The target was a SpoU-type tRNA/rRNA methyltransferase domain protein, with this sequence: MPDVLRTARRVVVMESVNDHTNIGAIFRSAAALGMDAVLLSPDCADPLYRRSVKVSMGAVFSVPYARLDIWPQGLEAVREAGFRLLALTPGEKARSLDEVAPHRMDRVALMLGAEGAGLSRRALAAADEWVRIPMSHGVDSLNVGAAAAVAFYAVATGRPRE

The starting binder was a nanobody (VHH): EVQLVESGGGVVQPGRSLRLSCAASGFTLSDHDIHWVRQAPGKGLEWIGNIDYDGDTDFNPSLKSLVTISRDDSTNTLYLQMNSLRAEDTAIYYCAKEGEPDWTEGLEWGKPYWGKGTLVTVSS

Modelled complex:
Amino acid sequence: MPDVLRTARRVVVMESVNDHTNIGAIFRSAAALGMDAVLLSPDCADPLYRRSVKVSMGAVFSVPYARLDIWPQGLEAVREAGFRLLALTPGEKARSLDEVAPHRMDRVALMLGAEGAGLSRRALAAADEWVRIPMSHGVDSLNVGAAAAVAFYAVATGRPRE
Amino acid sequence: EVQLVESGGGVVQPGRSLRLSCAASGFTLSDHDIHWVRQAPGKGLEWIGNIDYDGDTDFNPSLKSLVTISRDDSTNTLYLQMNSLRAEDTAIYYCAKEGEPDWTEGLEWGKPYWGKGTLVTVSS
Repeated sequence: MPDVLRTARRVVVMESVNDHTNIGAIFRSAAALGMDAVLLSPDCADPLYRRSVKVSMGAVFSVPYARLDIWPQGLEAVREAGFRLLALTPGEKARSLDEVAPHRMDRVALMLGAEGAGLSRRALAAADEWVRIPMSHGVDSLNVGAAAAVAFYAVATGRPRE
Repeated sequence: EVQLVESGGGVVQPGRSLRLSCAASGFTLSDHDIHWVRQAPGKGLEWIGNIDYDGDTDFNPSLKSLVTISRDDSTNTLYLQMNSLRAEDTAIYYCAKEGEPDWTEGLEWGKPYWGKGTLVTVSS
């Protein structure tokens, strides 16, 4: 097991995020909101490509990241390290992040999917829980970068409950 | 072995200019995209800009009018020129590049290389 996963408490897992701008924005939010590492499916864009570095404002240099070689089977290493896998999805069977209260969990791996298509069926099946961002006014989706930032805030370990 | 060594920091008065150097060894600068980043006391990293392998530069929009980046291929050295320095420019300045990936149990870890940094203090 890599040393990063041994000490991490909050990990981001991305499936098929292949736009360098979205990668950069997600890394920036991950660094700002205290995510300890980012894991990428094989087809995600390269975080060290110059557009991603610029959009992240250099956060890609601060947050450890790795690419899985086999998706989603490679997530077993994450589960074996004690992480609970939460899949962010808008489906009706998903529990609200407010109700799950993931900031209280010991080790959380938050799974994010591509803009539009979201997480694949196989990725959803690999998750321990399905979670959603509660929304108002009949809106049922957010841009992936915005969704990531909201979800990162919800899982962050330093978040006060009072 | 790959090394990046920053130098040229020190105490400067507001309004003055300063040129920082990043000496590279173990690789050729013109084969890589190289970045300047900084970290102010108590703050996170802030990206300043980069120079790509073709010599093209790009900058953080908030700093673009105050900085330039250049490279001397004959000495394998990168420069950051900073003008009109302000108190908020007090920081440790680093150069950085991508490194060789590190494999552990089906995970390909990204491994950026950092210099050790050079401290710039802007004070009267």

Residues are numbered sequentially along each chain, not by an antibody scheme. All structures and binding outcomes here were computed, not measured.

The site on the target included a helical stretch carrying R50, V53 and K54, the nearby hydrophobic residues L48, M57 and F61, and a strand running from Y65 to L68. The binder met it with all three CDRs and part of its framework. Each trial made one substitution in the baseline, meaning the best design up to that point.

## Trial 1: H35F

H35, in the binder's CDR1, rested against target V53 and F61. In predicted binding, the H35F variant was improved, and it became the baseline.

F35 kept both contacts and reached target R50. Binder L45 gained contact with target F61 and binder P112 with target L48, while binder W109 lost target P2. A larger, nonpolar ring probably suited this hydrophobic patch better than histidine did.

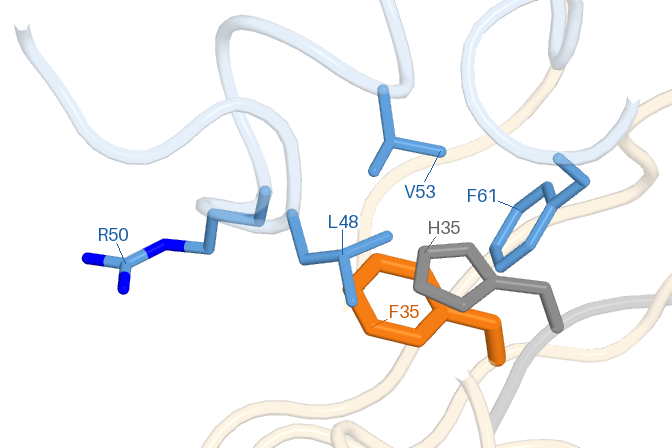
H35F beside target L48, R50, V53 and F61, with the old side chain gray, the new one orange and target residues blue. These views use one predicted model apiece and draw its polar contacts as dashes; a bond that most other predictions lack is treated as absent in the text.

## Trial 2: E108D

E108D shortened a CDR3 residue whose backbone hydrogen-bonded to that of target R67. The variant was predicted to come out far behind the baseline and was dropped.

It could not be placed reliably on the target, so contacts could not explain the loss. Aspartate favors extended strands less than glutamate does, which may have unsettled the backbone pairing.

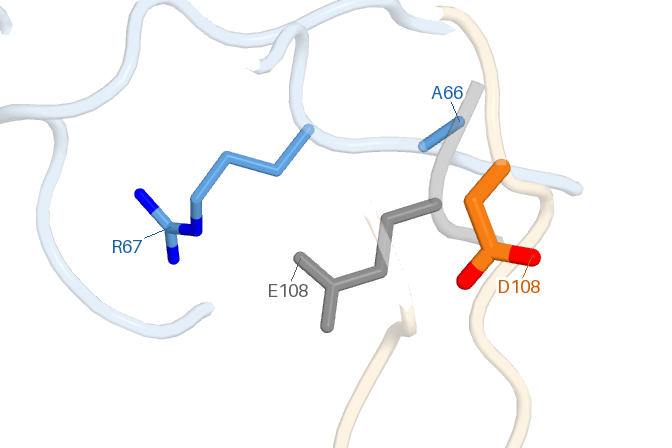
E108D with target A66 and R67.

## Trial 3: D58P

In CDR2, D58 lay against target K54 and formed a salt bridge with it. With D58P, the modelled complex seemed much more loosely bound, and D58 stayed.

No dependable binding arrangement emerged. Proline removes the charge and restricts the backbone, and either effect could have been responsible.

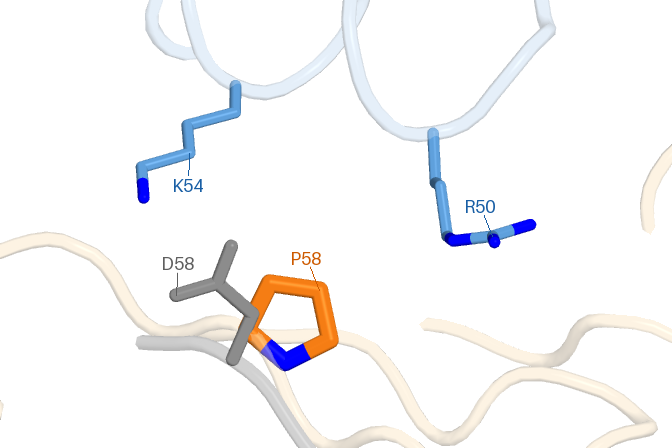
The D58P variant laid onto the earlier design's pose, with target R50 and K54.

## Trial 4: E105P

The binder was next altered by E105P, at a CDR3 position that only grazed target A77. Its predicted grip tightened, and the substitution was carried forward.

P105 made no consistent contact with the target, so the gain had no direct explanation at the interface. Proline may have stiffened the loop in a shape suited to binding.

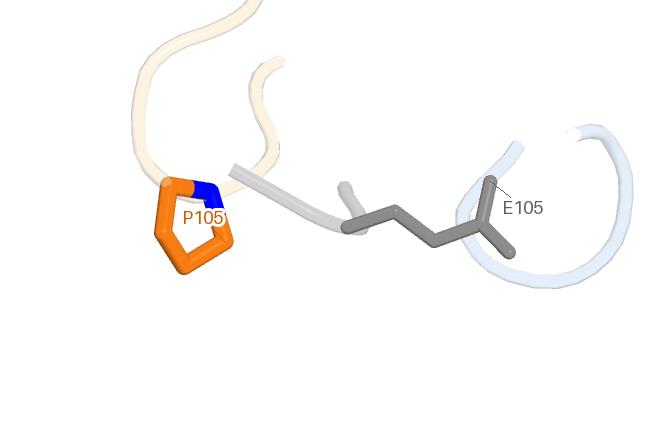
E105P, with the old binder laid onto the new pose and no target residue near enough to draw.

## Trial 5: N50D

N50D placed a negative charge in CDR2, where asparagine had only brushed target R50 (the matching numbers are a coincidence). Computed binding moved upward, and this variant became the baseline.

D50 settled against the arginine and formed a salt bridge. Binder D56 also gained a salt bridge and a backbone hydrogen bond with it. Because aspartate and asparagine are nearly the same size, charge pairing was the likely source of the gain.

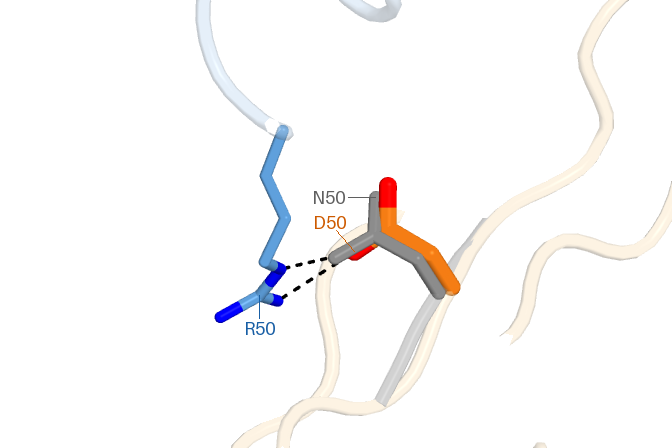
N50D beside target R50.

## Trial 6: F35T

F35T put a small, polar side chain in place of the CDR1 ring that had contacted target R50, V53 and F61. Predicted binding was severely impaired, so F35 was retained.

T35 reached only F61, and binder W47 lost its contact with target V53. With phenylalanine favored over both histidine and threonine, the position appeared to need hydrophobic bulk.

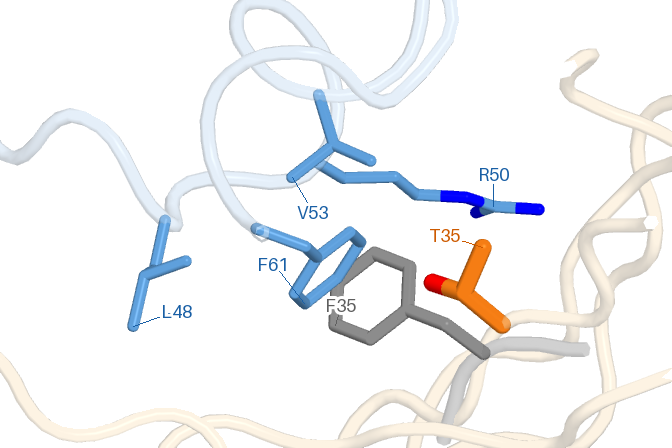
F35T among target L48, R50, V53 and F61.

## Trial 7: T57E

T57, in CDR2, made only glancing contact with target R50. T57E was predicted to fall behind the baseline and was not kept.

E57 likewise stayed at the fringe of the arginine and formed no salt bridge. The contacts did not account for the decline, though an unpaired charge between binder D56 and D58 may have added repulsion.

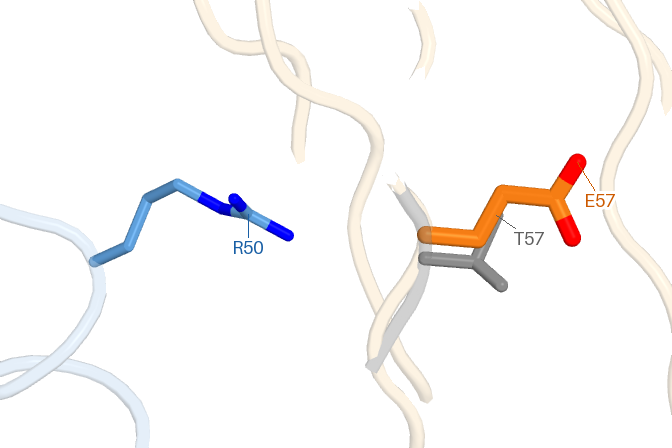
T57E near target R50.

## Trial 8: D56P

Binder D56 held target R50 through a salt bridge and a backbone hydrogen bond. With D56P, the complex seemed far more loosely bound in the prediction, and the baseline stood.

The variant's position on the target was uncertain. Proline has neither an acidic group nor a backbone NH, and it may also have distorted the CDR2 loop around the arginine.

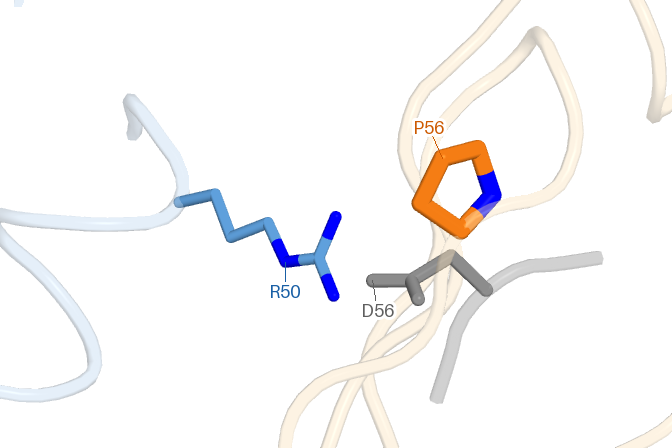
D56P with target R50.

## Trial 9: G110P

CDR3 was altered by G110P, where glycine had formed a backbone-to-backbone hydrogen bond with target Y65. The binder's modelled grip loosened, so glycine remained.

P110 rested against Y65, but the hydrogen bond was gone. Proline's ring probably fitted poorly where the two backbones approached each other, and the new contact did not appear to compensate.

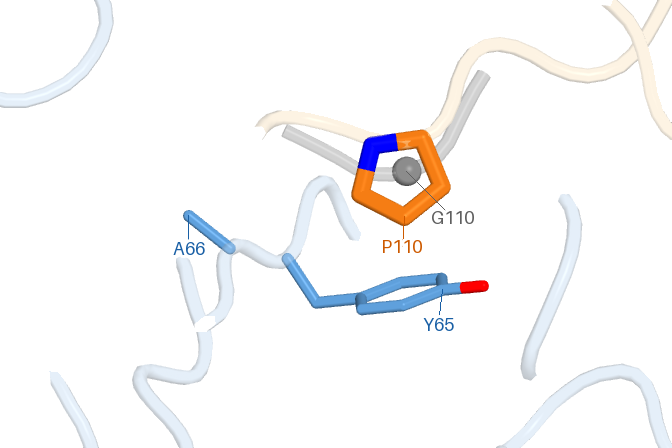
G110P alongside target Y65 and A66.

## Trial 10: P112I

P112I changed a CDR3 residue that sat against target F61. Relative to the baseline, computed binding rose, and I112 was carried forward.

Isoleucine contacted the same phenylalanine, so no new partner explained the result. Its branched hydrophobic side chain may have fitted the ring more closely, or removing proline may have relaxed the backbone.

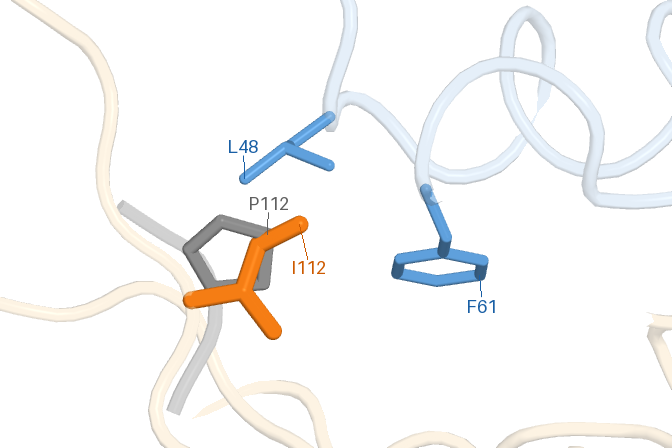
P112I with target L48 and F61.

## Trial 11: W109V

W109, in CDR3, spread across target V4, L5, P64, Y65 and A66. The W109V variant had impaired predicted binding and was set aside.

V109 lost all of those contacts and touched only target M1. Valine was hydrophobic too, but apparently could not reproduce the way tryptophan's broad ring system spanned the N-terminal helix and the strand.

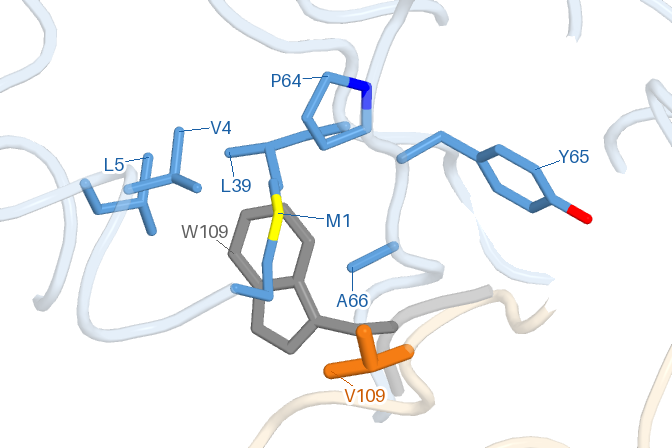
W109V with target M1, V4, L5, L39, P64, Y65 and A66.

## Trial 12: G106K

G106K added a long, positive side chain to a CDR3 residue whose backbone hydrogen-bonded to that of target D69. It was predicted to finish about level with the baseline, which kept G106.

K106 preserved the bond and lay against target D69, G74 and A77, while binder W109 gained target A37. The position seemed to have room for a side chain, but the cost of ordering a flexible lysine may have offset the added contact.

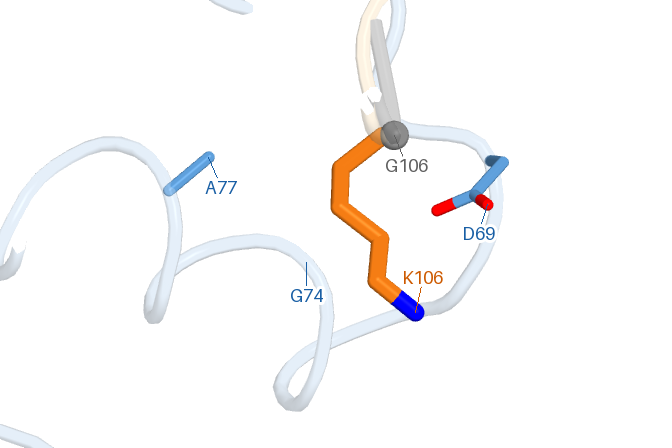
G106K beside target D69, G74 and A77.

## Trial 13: G110L

This trial returned to binder G110, the backbone partner of target Y65. With G110L, the modelled complex seemed less tightly bound, and the baseline was unchanged.

L110 kept the hydrogen bond and contacted target L48 and Y65. Elsewhere, binder D33 and D50 lost their packing against target R50, and binder N60 lost target M57, although binder D58 and W109 gained target R50 and A37, respectively. Since leucine and proline both fell short, with or without the bond, added bulk here probably disturbed how the binder sat.

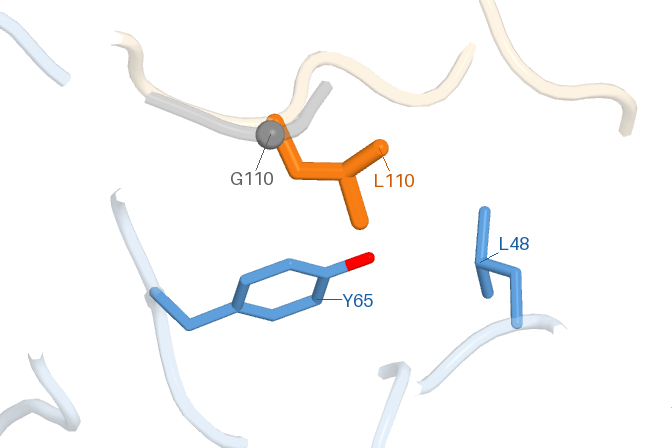
G110L with target L48 and Y65.

## Trial 14: D50N

The binder was altered by D50N, restoring asparagine where aspartate had packed and formed a salt bridge with target R50. Its predicted grip weakened, so D50 was kept.

N50 scarcely reached the arginine. Binder D33 also lost its contact with that residue, and binder D56 its backbone hydrogen bond, while binder W47 gained target G58. Mirroring trial 5, this suggested that the charge helped organize neighboring residues around R50.

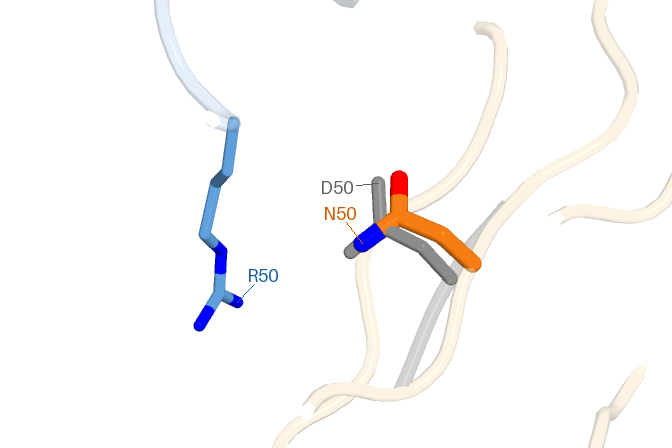
D50N beside target R50.

## Trial 15: W109Y

W109Y substituted a smaller aromatic residue for the binder tryptophan covering target V4, L5, P64, Y65 and A66. Computed binding moved sharply downward, and W109 stayed.

There was no trustworthy pose to show why tyrosine fared so poorly. Together with valine, it suggested that tryptophan's particular size and shape mattered beyond being aromatic or hydrophobic.

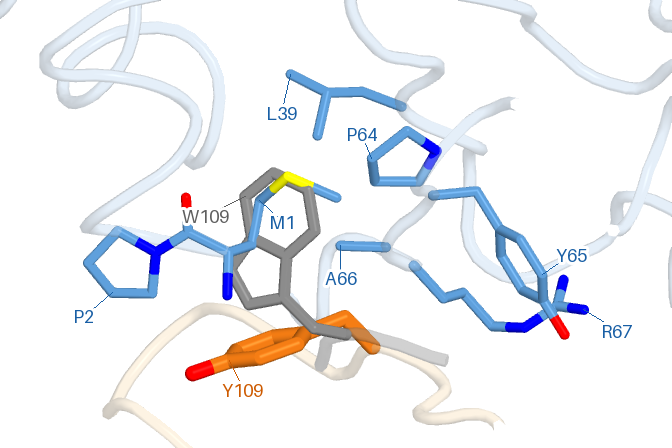
W109Y with target M1, P2, L39 and P64 through R67.

## The final design

The best design combined H35F, N50D, E105P and P112I. It was predicted to bind far better than the start, and its interface was modelled with confidence.

Its sequence was: EVQLVESGGGVVQPGRSLRLSCAASGFTLSDHDIFWVRQAPGKGLEWIGDIDYDGDTDFNPSLKSLVTISRDDSTNTLYLQMNSLRAEDTAIYYCAKEGEPDWTPGLEWGKIYWGKGTLVTVSS

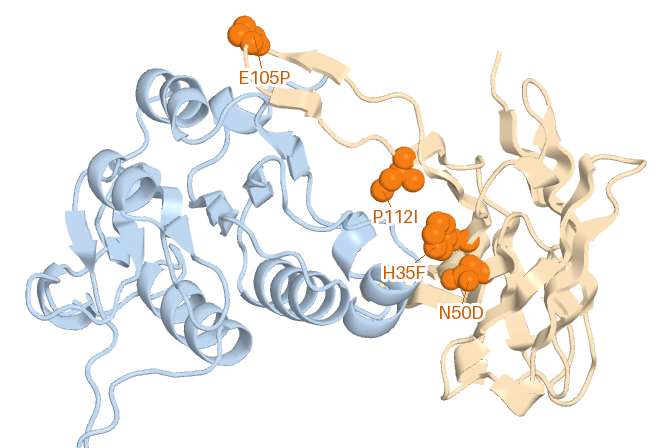
The whole final complex, with the target pale blue, the binder pale orange and side chains that differ from the start as orange spheres.

The predictions favored hydrophobic cover over target V53 and F61. Binder F35 contacted both, and isoleucine was preferred to proline at 112. Framework V37, L45, W47 and W114 completed the patch but were not varied.

At the target's basic residues, the predictions favored well-placed acids: binder D50 and D56 paired with target R50, alongside the untested D52, and binder D58 paired with target K54. Along the target strand and adjoining D69, they favored backbone pairing through binder positions 106, 108 and 110, with glutamate at 108, glycine at 110, a broad tryptophan at 109 and proline nearby at 105.

The choices predicted to weaken the binder were a small polar residue at 35, neutral asparagine at 50, an extra acid at 57, proline at 56 or 58, aspartate at 108, a smaller side chain at 109 and added bulk at 110.